# Designing a minibinder for a Marinobacter nucleotidyltransferase domain

The target is the polymerase beta nucleotidyltransferase domain-containing protein from Marinobacter psychrophilus.

Target sequence: MVLVNQVDIREPILTFAEALSKEFDVVQLVLYGSRARGDYCAESDTNVAVLLRGENEGLREFVDVKLALASVAYEILLVTGVRIRPHPVWEAEWSNPERSRPVDLEVLERIASEGIVVWQA

Starting binder: MSYAERIMEIILEIIEDLLKRLGILQYYLNKLLEMHQEIEEEMEENGETEEGEEEKRIIEEVIMIVVEAIIDVKEVIIMLEYIYRILAEEEQ

Here is the predicted structure of the unmutated complex.
């Protein structure tokens, strides 16, 4: 199955990207998880890595940004019925994953192995 | 009183309870973040240890569990608010 042909998530992702760009300097959105692997069902979450310009300055910033991304995703859920589970990643972490926190390394490895770019600034 | 009005009252009670739970989760999230920073500062001043790194990893795991719980609770509140509005419009 061609993963980019998931018609039920294409427009929600575009709407999410547009909404995020008003508050964040988003470089790209990367789909990962079951929808990227092709083993999803209709009820599957849409896991989206949000690549942000710059670098993460610490765990508190990561938490604050993750909660803010989730707040935007609630709006998409209400309008479209699609549950987007966002996870922030910064360019510096993407370029030098050995500097990431252990919890981020697991997500970065999944993105690298199965990630699909679904939106680009 | 219609069933819709009775359901609306129950929804408000659930939302009030969830808002209290959310406040508790947010309070402990901040406490965990403070503990994490204290460990990082201690290791910067006194050198890294295997024990300190393990404690930091455990706190990070708990923080992420709490963050996910906060996200899920907020989602439930928002969905209940949406249903409440639909019921309120039908009663008019």
């Amino acid at each position: 199955m061609v993963l980019v042909n998931q018609v039920d998530i294409r427009e929600p992702i575009l709407t999410f990207a547009e909404a995020l760009s008003k508050e964040f300097d988003v470089v790209q959105l990367v789909l990962y998880g079951s929808r990227a692997r092709g083993d999803y069902c209709a009820e599957s979450d849409t896991n989206v890595a949000v690549l942000l310009r710059g670098e993460n300055e610490g765990l508190r910033e990561f938490v604050d940004v993750k909660l803010a991304l989730a707040s935007v995703a609630y709006e998409i859920l209400l309008v479209t019925g699609v549950r987007i589970r966002p996870h922030p990643v910064w360019e510096a972490e993407w370029s030098n994953p050995e500097r990431s926190r252990p919890v981020d390394l697991e997500v970065l490895e999944r993105i690298a192995s199965e990630g699909i770019v679904v939106w680009q600034a | 009183m219609s069933y819709a009005e009775r359901i609306m009252e129950i929804i408000l009670e659930i939302i009030e309870d969830l808002l209290k739970r959310l406040g508790i989760l947010q309070y402990y999230l901040n406490k965990l973040l403070e503990m994490h920073q204290e460990i990082e500062e201690e290791m910067e001043e006194n050198g890294e240890t295997e024990e300190g790194e393990e404690e930091k990893r455990i706190i990070e795991e708990v923080i992420m569990i709490v963050v996910e719980a906060i996200i899920d609770v907020k989602e439930v509140i928002i969905m209940l608010e949406y249903i409440y509005r639909i019921l309120a419009e039908e009663e008019q």

Every structure and binding effect described here is a computational prediction rather than a measurement.

1. If the starting binder, our first reference, acquires L33Y, H36F, I71L and D72W, which way does binding move? Sharply downward, the prediction says. The binder's I71 nestles against target K66, L67, A70 and Y74, whereas leucine keeps only L67 and a backbone hydrogen bond to Y74. W72 gives up a salt bridge to target R85, while Y33 and F36 still touch the target. Thinner packing at 71 is a plausible cause, though no replacement is tested alone.

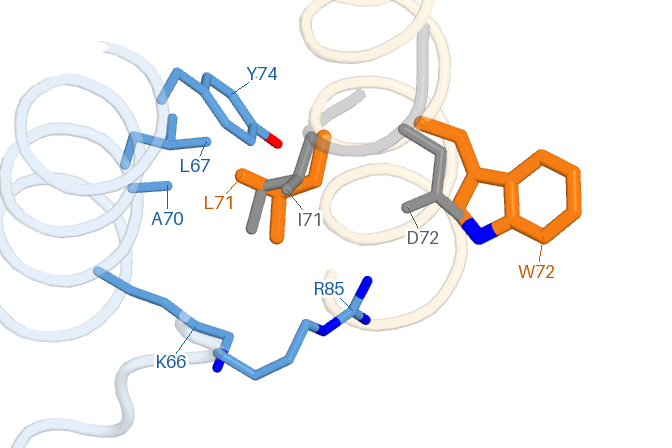
I71L and D72W near target K66, L67, A70, Y74 and R85, with old side chains in gray, new ones in orange and target residues in blue. The close-ups each come from a single predicted structure, whose polar contacts are dashed; only those that persist from model to model count as bonds in the text.

2. Is L29E with K74F an upgrade over the reference? No, it's a predicted downgrade. Binder position 29 still touches target V63, but now brings a negative charge to that hydrophobic side chain, close to the target's acidic D64. F74 lies against target Y74, as the lysine does. Charge repulsion may therefore explain the loss.

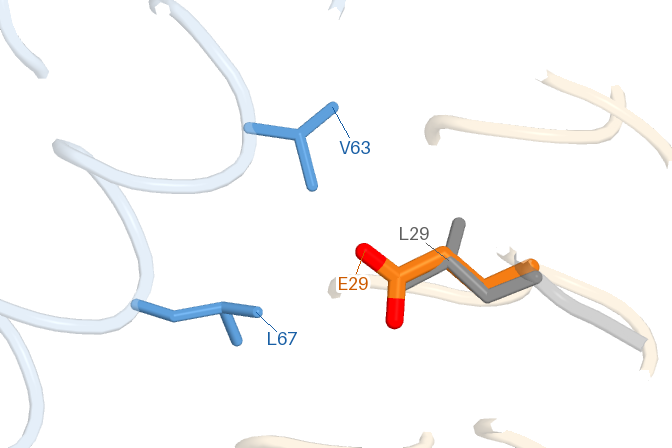
L29E beside target V63 and L67.

3. If L33Y, I63M, E68Y and Y82M go into the binder, is the complex more or less stable? Much less stable, as modelled. Y33 loses target L59, Y68 trades salt bridges to target K66 and R85 for packing on K66 alone, and M82 only grazes target L77 and L78. Binder M64 and V67 also lose target K66. M63 gains target L59, apparently too little to offset these scattered losses.

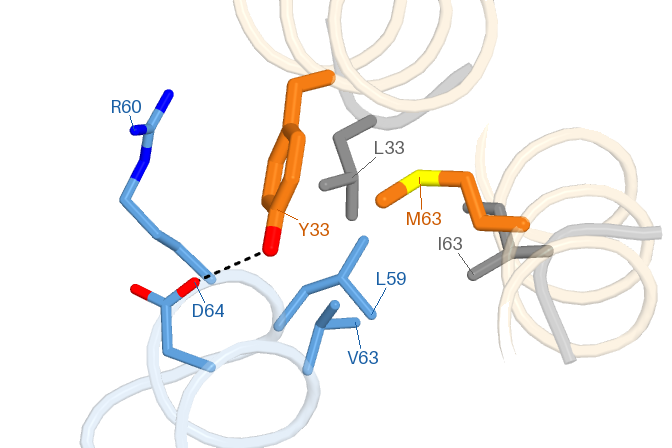
L33Y and I63M with target L59, R60, V63 and D64.

4. How does the variant with I63V and V67A bind compared with the reference? It is expected to bind about as well. Alanine at binder position 67 gives up packing against target V63 and K66 and merely brushes L67, while valine at 63 settles against target L59. The changes may cancel, or neither may matter much. The reference stays.

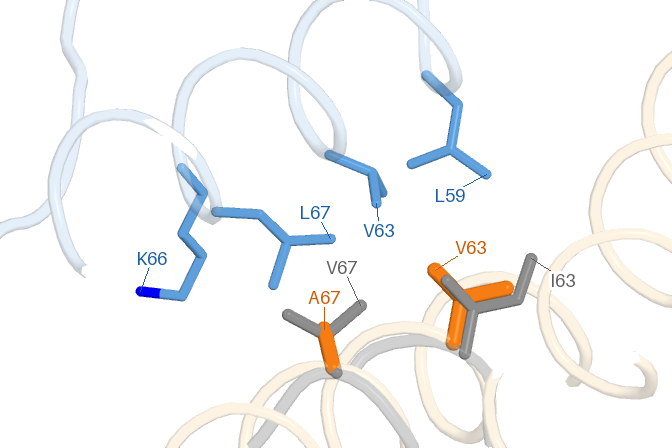
V67A and I63V with target L59, V63, K66 and L67.

5. What happens to binding if we introduce E60M, M64E, E75D and Y82W? Predicted binding falls steeply. E64 puts a charge where methionine meets target F62, K66 and V103, and retains only V103. The shorter D75 keeps its salt bridge to target R83 but no longer reaches L77. M60 loses the salt bridge to target R101, and W82 leaves target L78. Lost hydrophobic contact along the binder's second helix probably contributes.

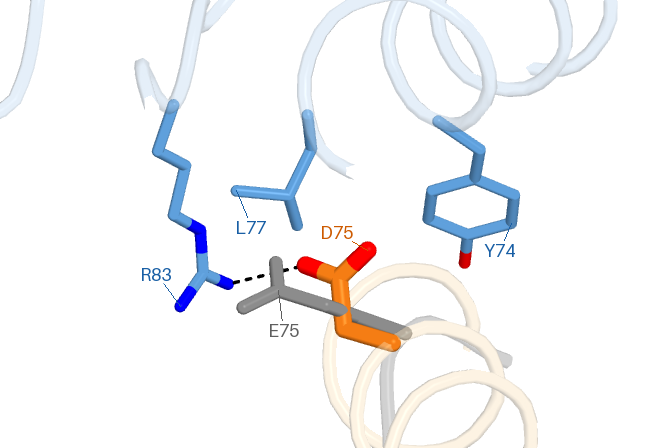
E75D with target Y74, L77 and R83.

6. Suppose the reference acquires N30A and E68D: where does binding go? Probably nowhere; the prediction stays flat. A30 drops a hydrogen bond to target R60, and the shorter D68 loses the salt bridges to target K66 and R85, although binder E75 picks up R85. These polar links look dispensable, perhaps because water competes for the same groups.

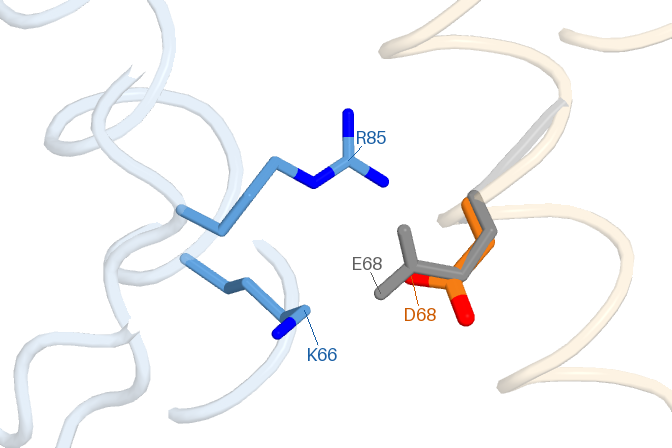
E68D with target K66 and R85.

7. Does V67A with Y82D improve on the reference? No, predicted binding steps down. A67 again sheds most of the valine's packing, and D82 sets a charge against the target's hydrophobic L78, in place of an aromatic ring. Since V67A is tolerated in trial 4, suspicion falls on Y82D, though I63V may be compensating in that earlier pair.

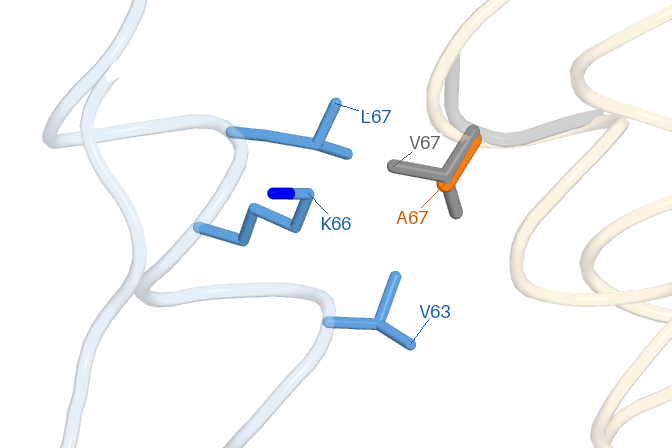
V67A with target V63, K66 and L67.

8. Do E40G, E60Q, E75A and I78L make the complex more or less stable? Less stable, by the calculation. G40 and Q60 remove both salt bridges to target R101, although Q60 finds the backbone of target V103. A75 loses its salt bridge to target R83 and its packing against Y74 and L77, while L78 keeps the isoleucine's partners. Stripping out acids that face arginines may be costly, and glycine may loosen the binder's first helix.

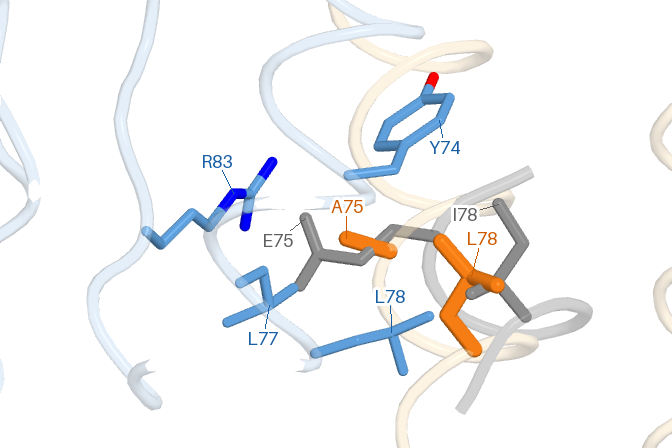
E75A and I78L with target Y74, L77, L78 and R83.

9. How does a binder carrying D17P and M79V compare with the reference? It is predicted to bind more tightly, and becomes the new reference. Binder position 17 makes no lasting target contact with either side chain, and V79 only skims target L77 and L78, where methionine rests on L77. The contacts don't explain the gain, and proline inside a helix is usually disruptive.

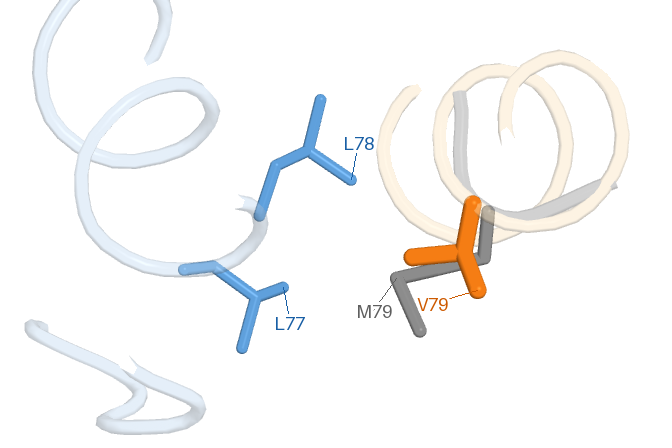
M79V with target L77 and L78.

10. What do I71A and K74R do to binding? It decreases greatly in the model. A71 keeps the backbone hydrogen bond to target Y74 but loses all packing against target K66, L67, A70 and Y74. R74 preserves the lysine's charge and its contact with target Y74. Together with trial 1, this suggests that the size and shape of the binder's I71 matter.

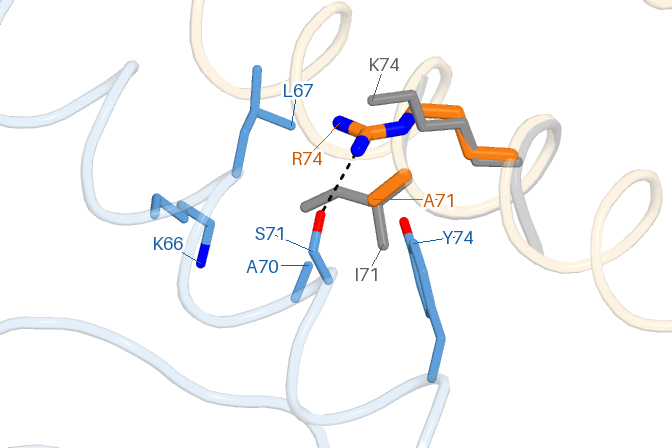
I71A and K74R with target K66, L67, A70, S71 and Y74.

11. If the reference takes on V67Q, E68I, I70M and K74N, which direction does binding move? Far downward, most likely, according to the model. Q67 hydrogen-bonds to the backbone of target V63 but loses target L67, and M70 gives up a light touch on target L67 and Y74. I68 forfeits both salt bridges, while N74 stays against target Y74. A polar amide may suit this hydrophobic patch poorly, but all four replacements remain suspects.

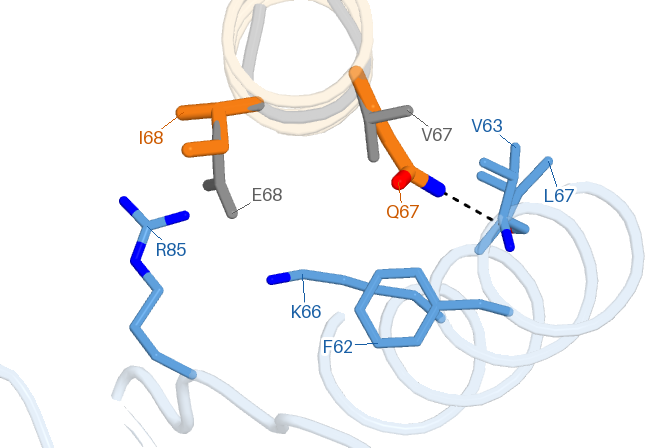
V67Q and E68I with target F62, V63, K66, L67 and R85.

12. Is E60K with E68A an upgrade? No, the prediction makes it a sideways move. K60 leaves target R101, lies against target L59 and hydrogen-bonds to the backbone of target V103. A68 loses the salt bridges to target K66 and R85, and binder D72 loses one to R83. Neither glutamate appears essential, so E68's missing bridges alone are unlikely to explain trials 3 and 11.

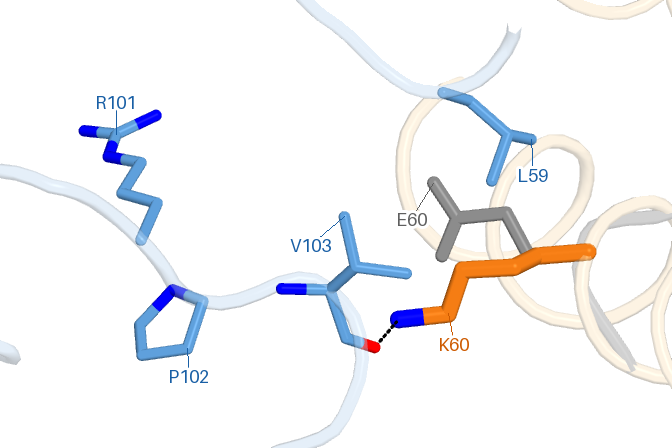
E60K with target L59, R101, P102 and V103.

13. With N30A, E68D, V73T and I78V in the binder, is the complex more or less stable? About equally stable, as computed. A30 and D68 give up the same polar links as in trial 6, and binder position 73 has no lasting target contact before or after. V78 keeps the isoleucine's contacts with target Y74 and L78, so a smaller branched side chain seems sufficient there.

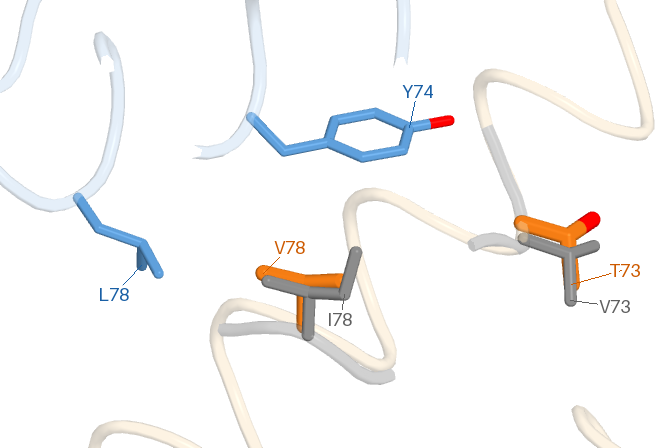
I78V and V73T with target Y74 and L78.

14. How well does the variant with E44R, E55I, R57F and I78V bind? More tightly than the reference, the model predicts, and it takes over that role. In the previous reference R57 has no stable partner, whereas F57 lays its ring against target P102 and V103. R44 and I55 make no lasting target contact, and V78 holds its existing ones. The new hydrophobic packing is the likeliest source of the gain, though R57F is never tested alone.

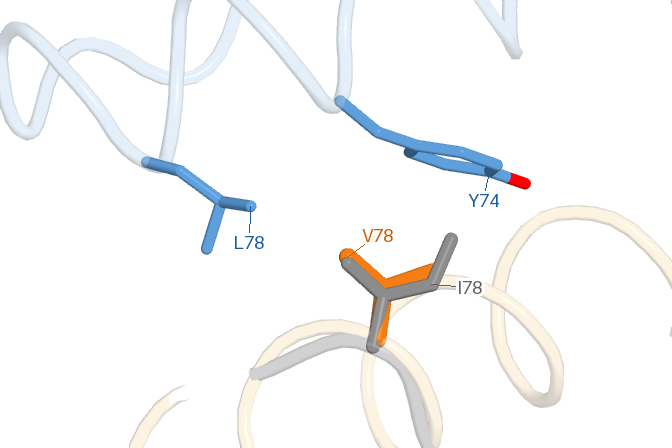
I78V with target Y74 and L78.

15. What happens when we introduce L33N, E61M, I63M and D72N? Predicted binding decreases. The small, polar N33 loses target L59 and hardly reaches R60. N72 exchanges salt bridges to target R83 and R85 for a hydrogen bond to R85. M61 remains at the fringe of target V103, and M63 gains target L59. The losses at binder positions 33 and 72 are the most plausible causes.

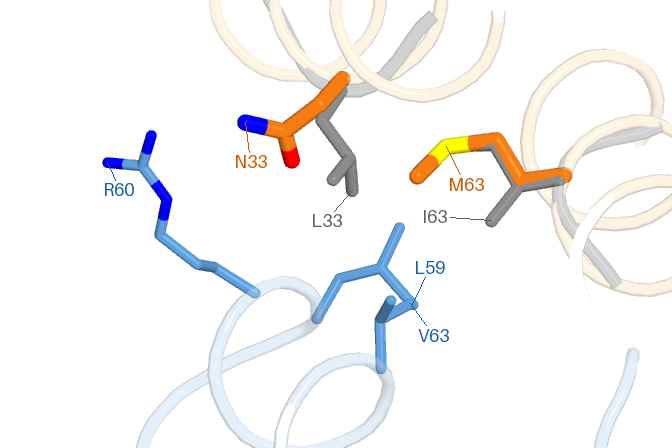
L33N and I63M with target L59, R60 and V63.

16. Should the reference acquire I58D and I63T, which way would binding move? Probably neither way; the computed result is about level, and the reference stays. Binder position 58 has no lasting target contact in either form. T63 touches target L59, which isoleucine only grazes. Valine and methionine also reach L59 without their variants improving, so this contact seems to add little.

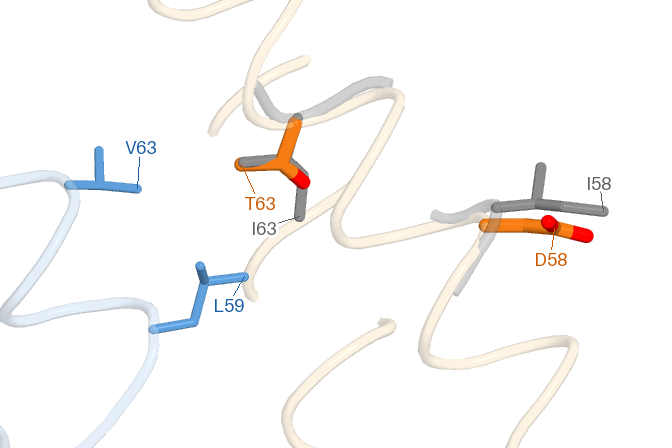
I63T and I58D with target L59 and V63.

The best design overall comes from trial 14 and carries D17P, M79V, E44R, E55I, R57F and I78V. It is predicted to bind better than the start, with a confidently modelled interface.

Final binder: MSYAERIMEIILEIIEPLLKRLGILQYYLNKLLEMHQEIEEEMRENGETEEGEEIKFIIEEVIMIVVEAIIDVKEVIVVLEYIYRILAEEEQ

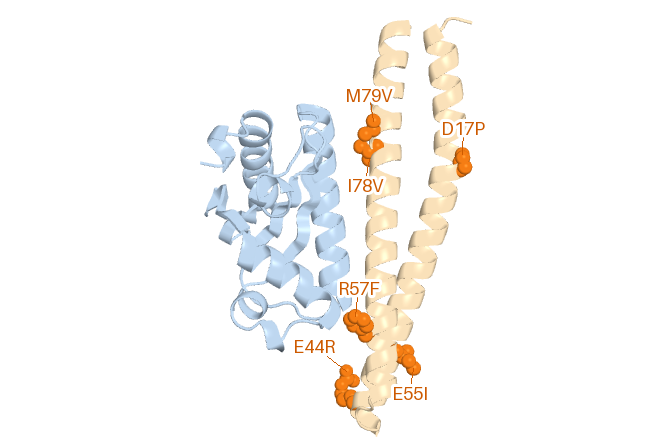
The final complex, with the target in pale blue, the binder in pale orange and side chains that differ from the start as orange spheres.

So what does this target want? The predictions favor a hydrophobic stripe along the binder's second helix, centered on I71 against target K66, L67, A70 and Y74. On one side lie V67, M64 and an aromatic F57, which reaches target P102 and V103. On the other, a branched residue at 78 and Y82 cover target L78. From the binder's first helix, L29 and L33 cover target V63 and L59.

The favored designs also keep acids at binder positions 72 and 75, facing target R83 and R85. Polar contacts from binder positions 30, 60 and 68 appear more negotiable, and 63 accepts valine or threonine.

Although these replacements were all tried in combination, the predictions argue against shrinking or reshaping the binder's I71, replacing L33 with tyrosine or asparagine, putting glutamine at 67, or placing acids at 29, 64 or 82, where they meet hydrophobic parts of the target.